The target is an ArsR family transcriptional regulator from Actinomycetes.

Target sequence: MATYQSGDVWGALADGTRRAIVERLAHGPSAVGELARDLPVSRPAVSQHLKVLKSAGLVRDRAAGTRRVYQLDPTGLQALRADLDRFWAQALTGYAQKIDEAKGES

Starting binder sequence: SLTKAERVARILKLLAPEIPSSDPLSIAEFMEGAEGVDVDDFIDAFEGDASDEERKRAILKLQRDFNRRIDRIFNGQ

The predicted pose of the binder on its target:
Amino acid sequence: MATYQSGDVWGALADGTRRAIVERLAHGPSAVGELARDLPVSRPAVSQHLKVLKSAGLVRDRAAGTRRVYQLDPTGLQALRADLDRFWAQALTGYAQKIDEAKGES
Amino acid sequence: SLTKAERVARILKLLAPEIPSSDPLSIAEFMEGAEGVDVDDFIDAFEGDASDEERKRAILKLQRDFNRRIDRIFNGQ
Repeated sequence: MATYQSGDVWGALADGTRRAIVERLAHGPSAVGELARDLPVSRPAVSQHLKVLKSAGLVRDRAAGTRRVYQLDPTGLQALRADLDRFWAQALTGYAQKIDEAKGES
Repeated sequence: SLTKAERVARILKLLAPEIPSSDPLSIAEFMEGAEGVDVDDFIDAFEGDASDEERKRAILKLQRDFNRRIDRIFNGQ
């Protein structure tokens, strides 16, 4: 079962090569061979990175003849933005609560 | 001793202990490696004697830097 989970995204983006793949795909869809030519990594390594990105919901693939073409996943990107907004709201709310607790203890 | 990412993750866990589905260390490692995201002010504010207002500003600055970096990655800039 392929369930999108925004929490996996940050692990997927912690790797510099995976960030480079995402940045390249932001300029347009690409197959493994094209990505490998543009990056200092082997085709098997690119393929493995793409599997991680796909599992995180950041990329999707489609068949184009005998090749698989990868692109950024718009649904995953929307979910990432929503999760990021919730993350920052929690951080600011948590800090505001700590301030209120310190002031209210007198 | 702790890496910068580990120090950031510790602070994030204190601020938002119920982060949904996110691993604070993974987020912190992304921040440390991200161009244009400077975690030093954030670490200094929370490990030092900064005022509550200075710490709030550090959170807001980190949020802006992080969101800007995310936008650049996904917009190809």

Nobody has measured binding here; every structure and outcome below is a computed prediction.

Round 1 makes a single swap in the binder, R69Y. So here's the deal with this variant: it is predicted to bind better than the starting design. Position 69 is on helix 4, where the arginine forms a salt bridge with target E23 but also sits close to the positive charge of target R19. The tyrosine hydrogen bonds to that same glutamate and rests against it. The likely benefit is keeping a partner for the acid while removing the repulsion, although contacts also shift elsewhere, including the loss of hydrogen bonds to target R19 and Q90. R69Y becomes the reference, meaning the best design so far and the one new swaps are made on.

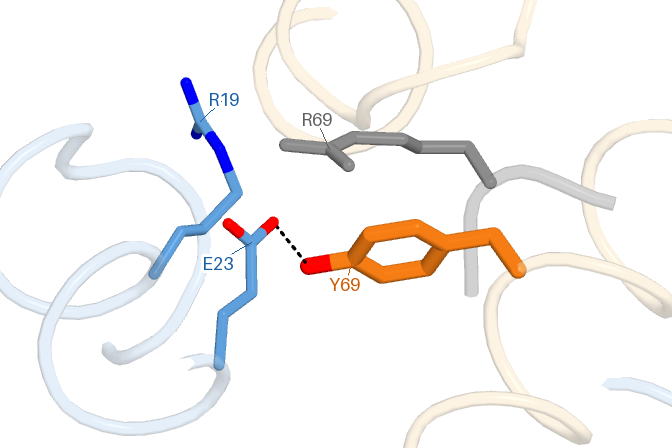
R69Y beside target R19 and E23, with the old side chain in gray, the new one in orange and target residues in blue. Here and below, any dashes link polar atoms that lie close in one sampled model; the text counts only contacts that most of the models share.

Round 2 combines D23T, P24L and F30V, all on helix 2. For this set, the model expects binding to rise sharply. Binder D23 and P24 have no stable contact with the target, whereas the new threonine meets target G7 and the leucine lies against target F87. Replacing proline may also steady the helix. At position 30 the footprint shrinks: phenylalanine touches target W10, L13 and R19, and valine keeps only L13. Meanwhile, on helix 4, binder F66 and N67 pick up target W88, and binder I70 reaches target L84. Perhaps the smaller residue lets the whole binder settle in, but the credit can't be divided among the swaps. All three go into the reference.

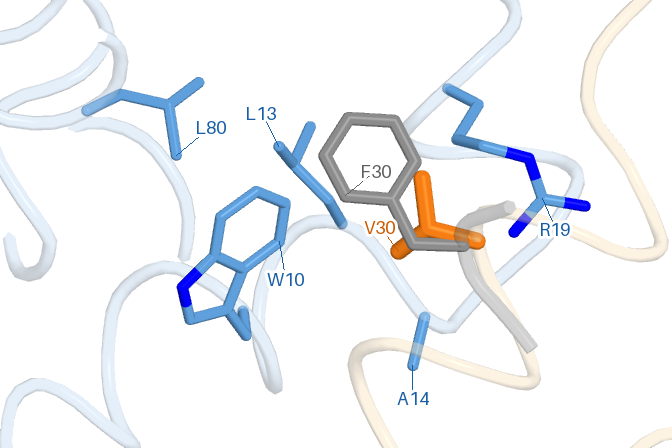
F30V with target W10, L13, A14, R19 and L80.

Round 3 tries I27Y on helix 2 with R55L and F66H on helix 4. The modelled interaction loses a great deal of strength against the reference. Binder Y27 keeps the isoleucine's contacts with target W10 and F87 and adds a hydrogen bond to target D83, while binder L55 touches target Y95 as the arginine does. Histidine at 66 holds on to target W10 and L84 but loses W88, and binder N67 drops its hydrogen bond to that tryptophan. My guess is that polar groups at 27 and 66 are costly in such greasy surroundings. None of these swaps is kept.

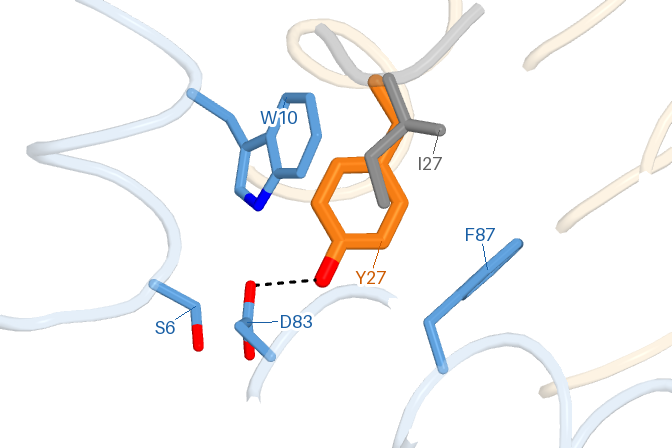
I27Y with target S6, W10, D83 and F87.

Round 4 pairs I59L with F74I, both on helix 4. Here's the deal with this pair: predicted binding is better. Each new residue keeps its predecessor's partners, target L92 and Y95 for position 59 and target L77 and R81 for position 74. Elsewhere, binder K56 gains a backbone hydrogen bond with target Y95, and the binder's terminal Q77 loses one with target A26. The contacts don't really explain the gain, though a more comfortable fit on the same surfaces is plausible. Both swaps join the reference.

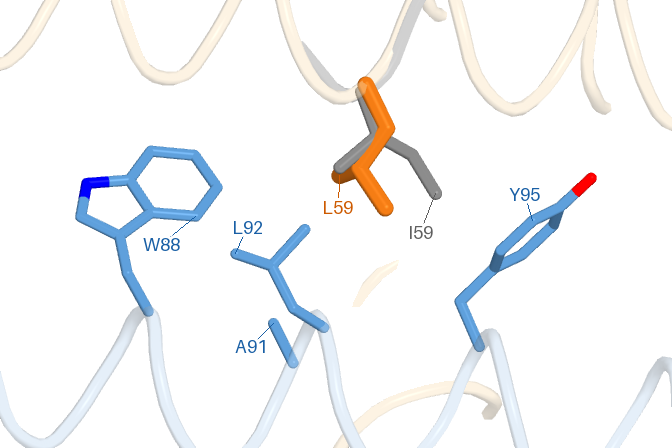
I59L with target W88, A91, L92 and Y95.

Round 5 brings in E29D and V30L on helix 2, plus L62M on helix 4. The model expects binding to fall. The shorter aspartate at 29 only grazes target A14, and methionine at 62 sits on target W88 just as leucine does. Leucine at 30 spreads beyond target L13 to W10 and R19, recreating the footprint of the original phenylalanine. At the same time, binder I70, I73 and I74 lose touch with target W10, V22 and R81, respectively. That suggests extra bulk at 30 nudges the end of helix 4 away, although the swap isn't tested alone. The reference stays.

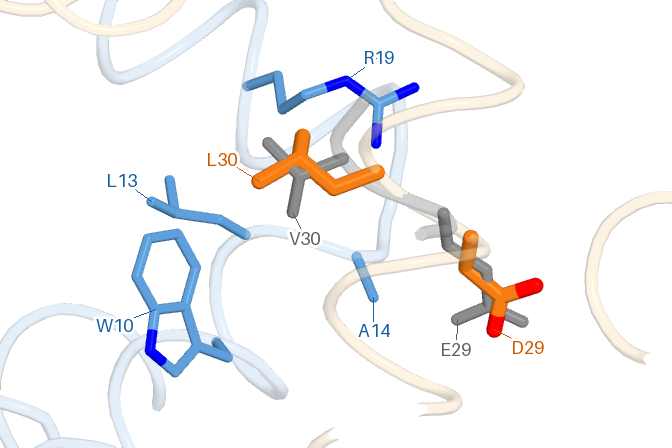
V30L and E29D with target W10, L13, A14 and R19.

Round 6 tests F66L by itself. The predicted interaction keeps about the strength of the reference. From helix 4, phenylalanine touches target W10, L84 and W88. Leucine retains the latter two, and binder V30 picks up W10. So an aromatic ring appears to be optional here, provided a reasonably large hydrophobic side chain takes its place. With nothing gained, the binder keeps F66.

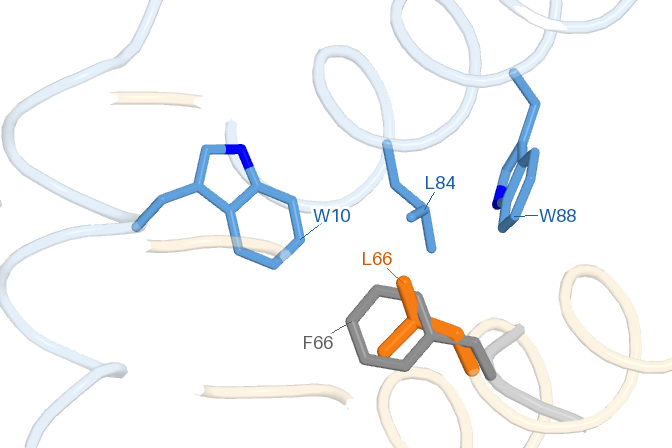
F66L with target W10, L84 and W88.

Round 7 makes T23E on helix 2 along with K56R and Q63K on helix 4. The deal here is that the variant is predicted to bind about the same. The binder's threonine contacts target S6 and G7, while glutamate in its place contacts G7 and W10. Arginine at 56 still leans on target Y95 but lacks the backbone hydrogen bond, and lysine at 63 keeps target W88 while adding L92. Long charged side chains can offer their carbon stems for packing and leave their tips in water, which may be why these are tolerated. They aren't carried forward.

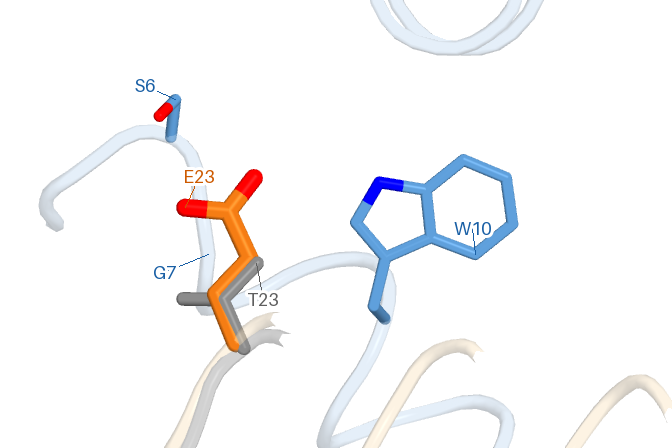
T23E with target S6, G7 and W10.

Round 8 puts together M31L on helix 2 and L59F and Y69N on helix 4. For these swaps, the model expects binding to drop. Binder M31 spans target F87 and W88, but leucine holds neither. Phenylalanine at 59 keeps target L92 and shifts from Y95 toward W88 and A91, while nearby binder D52 and R55 stop packing against target I99 and Y95. Asparagine at 69 seems too short to reach target E23 as the tyrosine does. Each swap gives something up, so any of them could be responsible, and the reference is unchanged.

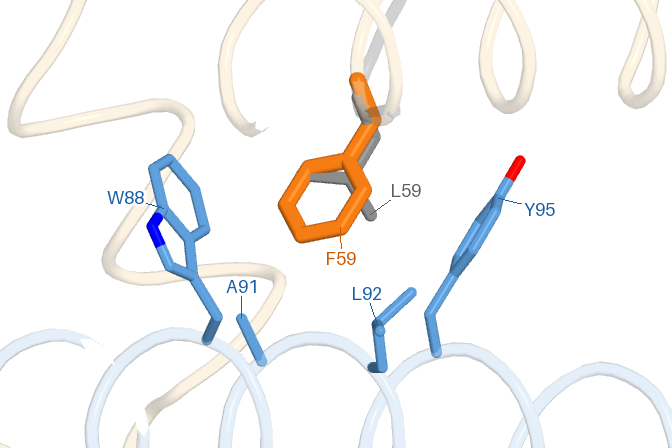
L59F with target W88, A91, L92 and Y95.

Round 9 tries T23L, V30W and L59W. The computed interaction is far weaker than that of the reference. Leucine at 23 trades target S6 and G7 for W10. Tryptophan at 30 touches target W10, R19 and L80 as well as the valine's partner L13, and tryptophan at 59 leaves target Y95 for W88 and A91, much as phenylalanine does. Binder A16, E29 and M31 also lose target Q90, A14 and F87, respectively. The big rings find new neighbors, but probably by propping the rest of the interface apart. All three are dropped.

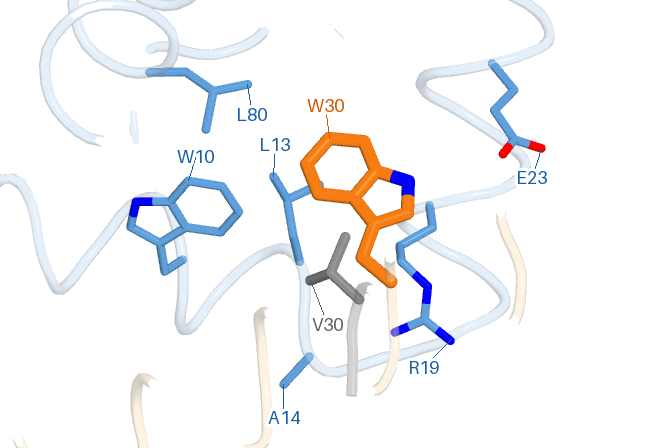
V30W with target W10, L13, A14, R19, E23 and L80.

Round 10 changes the later part of helix 4 with N67Q and I74Y. So here's the deal: this variant is predicted to bind worse. Binder N67 rests on target L84 and hydrogen bonds to W88. Glutamine, one carbon longer, touches both but makes no such bond. Tyrosine at 74 keeps target L77 and gives up the isoleucine's contact with R81. Either the missing hydrogen bond or an awkwardly placed ring could account for the result, and neither swap is kept.

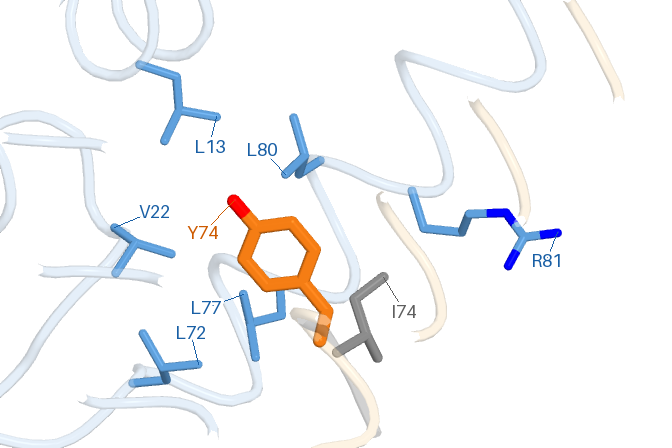
I74Y with target L13, V22, L72, L77, L80 and R81.

Round 11 is D52P alone. For this swap, the model expects binding to hold. Like aspartate, proline makes a backbone hydrogen bond with target Y95 and touches I99, although binder K56 loses its own bond to that tyrosine. Position 52 is near the start of helix 4, and a helix's first turn is where proline usually fits most easily. The negative charge seems dispensable, but the reference keeps D52.

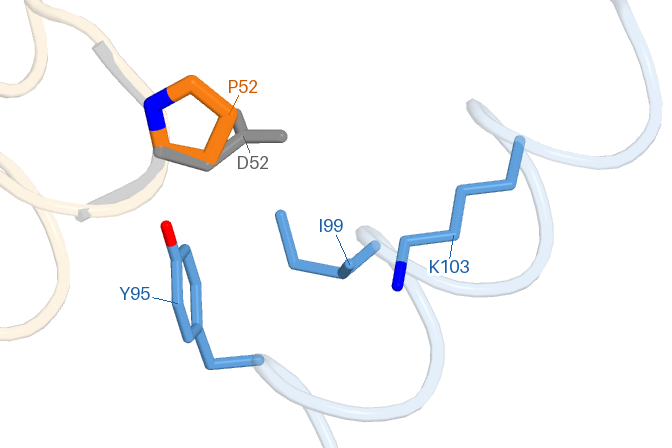
D52P with target Y95, I99 and K103.

Round 12 combines L15V on helix 1 with L59M and D71Q on helix 4. The modelled interaction stays level with the reference. Valine at 15 still reaches target A91 and Y95. Methionine at 59 adds target A91 while keeping L92 and, unlike the aromatic replacements, Y95. At 71, a salt bridge with target R81 becomes a neutral hydrogen bond. Each replacement appears to do roughly the old job, and losing the contact between binder A16 and target Q90 brings no evident net cost. The reference stands.

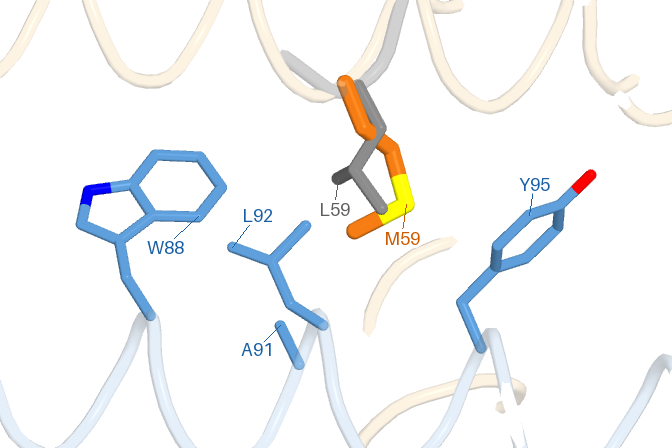
L59M with target W88, A91, L92 and Y95.

Round 13 exchanges acids with E29D and D52E. The story with this pair is that predicted binding is about the same. Aspartate at 29 maintains the contact with target A14 this time, and glutamate at 52 preserves both the backbone hydrogen bond with target Y95 and the packing against I99. Side chain length seems to matter little at either spot, which makes E29D a less likely culprit in round 5. Neither is adopted.

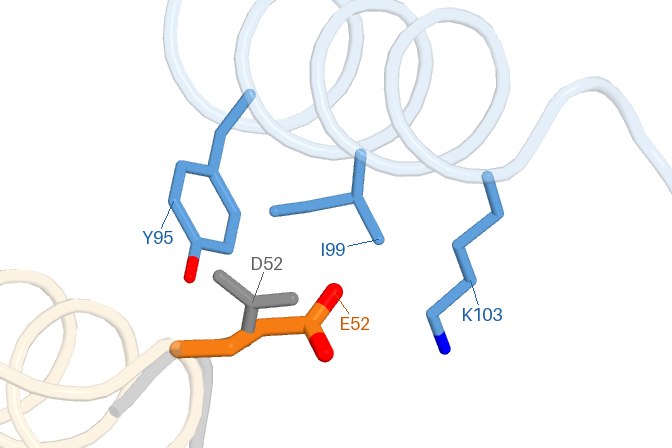
D52E with target Y95, I99 and K103.

Round 14 swaps neighbors on helix 4, F66V and N67W. Here the model expects binding to fall. Valine at 66 keeps target L84 and W88 but loses W10. Tryptophan at 67 lies across target R81, L84 and D85, without the asparagine's hydrogen bond to W88. Farther off, binder A16 and I19 both let go of target Q90. Leucine at 66 has the same partners as valine and is tolerated, so I suspect position 67, which also loses its bond in round 10. Still, valine is smaller and less suited to helices than leucine, and it may share the blame. The pair is set aside.

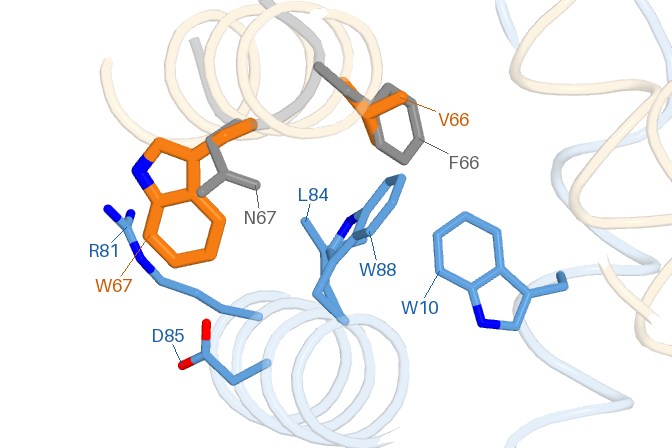
N67W and F66V with target W10, R81, L84, D85 and W88.

Round 15 tests E29Y with R55L. The predicted interaction roughly matches the reference in strength. Tyrosine takes over the glutamate's contact with target A14, and leucine takes over the arginine's contact with target Y95. Neither contact seems to need a charge. This also points toward I27Y or F66H, more than R55L, as the trouble in round 3. The reference doesn't change.

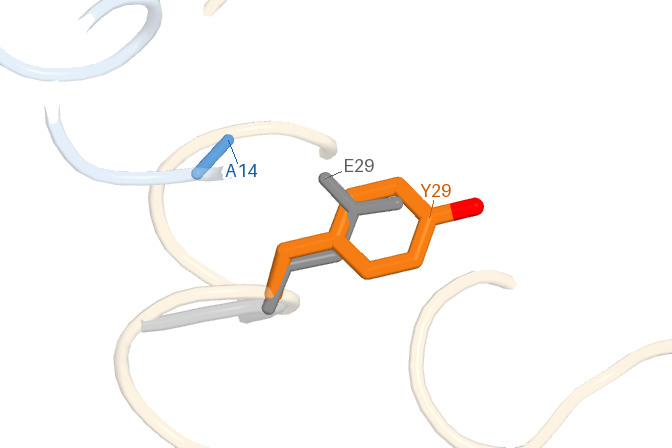
E29Y with target A14.

Round 16 makes S21A on helix 2 plus K56R and D65E on helix 4. Here's the deal with these: the variant is expected to bind about as well as the reference. Positions 21 and 65 have no lasting contact with the target before or after. Arginine at 56 again stays against target Y95 without the backbone hydrogen bond. That bond disappears in several neutral rounds, so it probably contributes little. Nothing is carried forward.

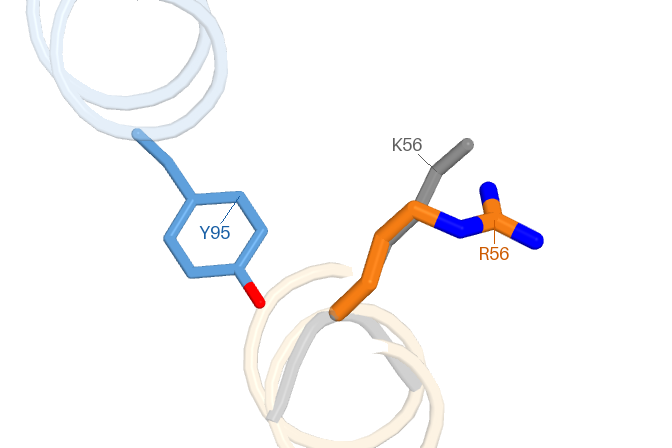
K56R with target Y95.

Round 17 combines S26T on helix 2 with R55V and I74Y on helix 4. For this set, the model expects binding to fall steeply. Threonine at 26 touches target W10 as serine does. Valine at 55 hardly reaches target Y95, which also loses its packing with binder F46 and its hydrogen bond with binder K56. Tyrosine at 74 keeps target L77 and again loses R81, this time hydrogen bonding to Q78. A looser hold on target Y95 together with a poor fit at 74 would make sense of the drop, though their shares can't be separated. These swaps are left out.

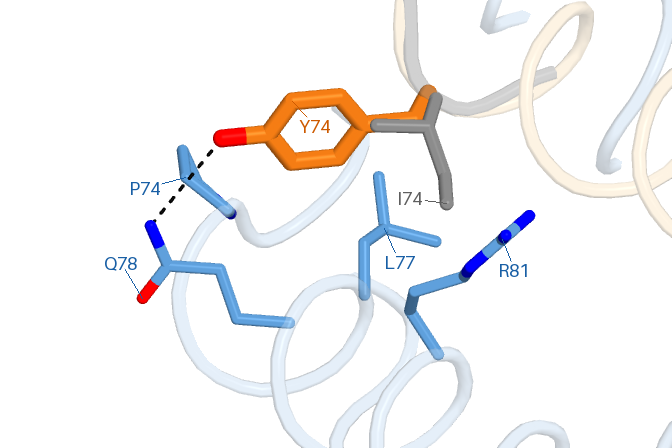
I74Y with target P74, L77, Q78 and R81.

The best design overall is the reference from round 4, carrying D23T, P24L, F30V, I59L, R69Y and F74I. It is predicted to bind far better than the start, and its interface is modelled with confidence.

Final binder sequence: SLTKAERVARILKLLAPEIPSSTLLSIAEVMEGAEGVDVDDFIDAFEGDASDEERKRALLKLQRDFNRYIDRIINGQ

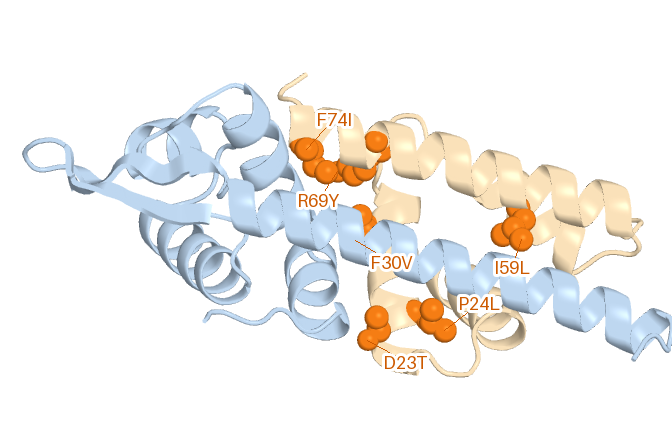
The whole final complex, with the target in pale blue, the binder in pale orange and side chains that differ from the start as orange spheres.

What the predictions favor is close hydrophobic coverage of target W10, F87, W88 and Y95, mostly by moderately sized side chains. On binder helix 2, that means L24, I27 and M31 around target F87, with a small valine at 30 against target L13. On helix 4, they favor leucine or methionine at 59 against target L92 and Y95, phenylalanine or leucine at 66 against target L84 and W88, and isoleucine at 74 against target L77 and R81. The preferred polar contacts are binder Y69 with target E23, the only gain traced to a single swap, and binder N67 with target W88. Binder positions 29, 52 and 56 look permissive, as does 55 so long as it still reaches target Y95.

The predictions argue against residues larger than valine at 30, aromatic rings at 59, tyrosine at 74, polar rings at 27 or 66, and replacements that cost position 67 its hydrogen bond, though all of these warnings are inferred from grouped swaps. Above all, they favor keeping the whole binder seated over adding a bulky side chain that gains contacts at its neighbors' expense.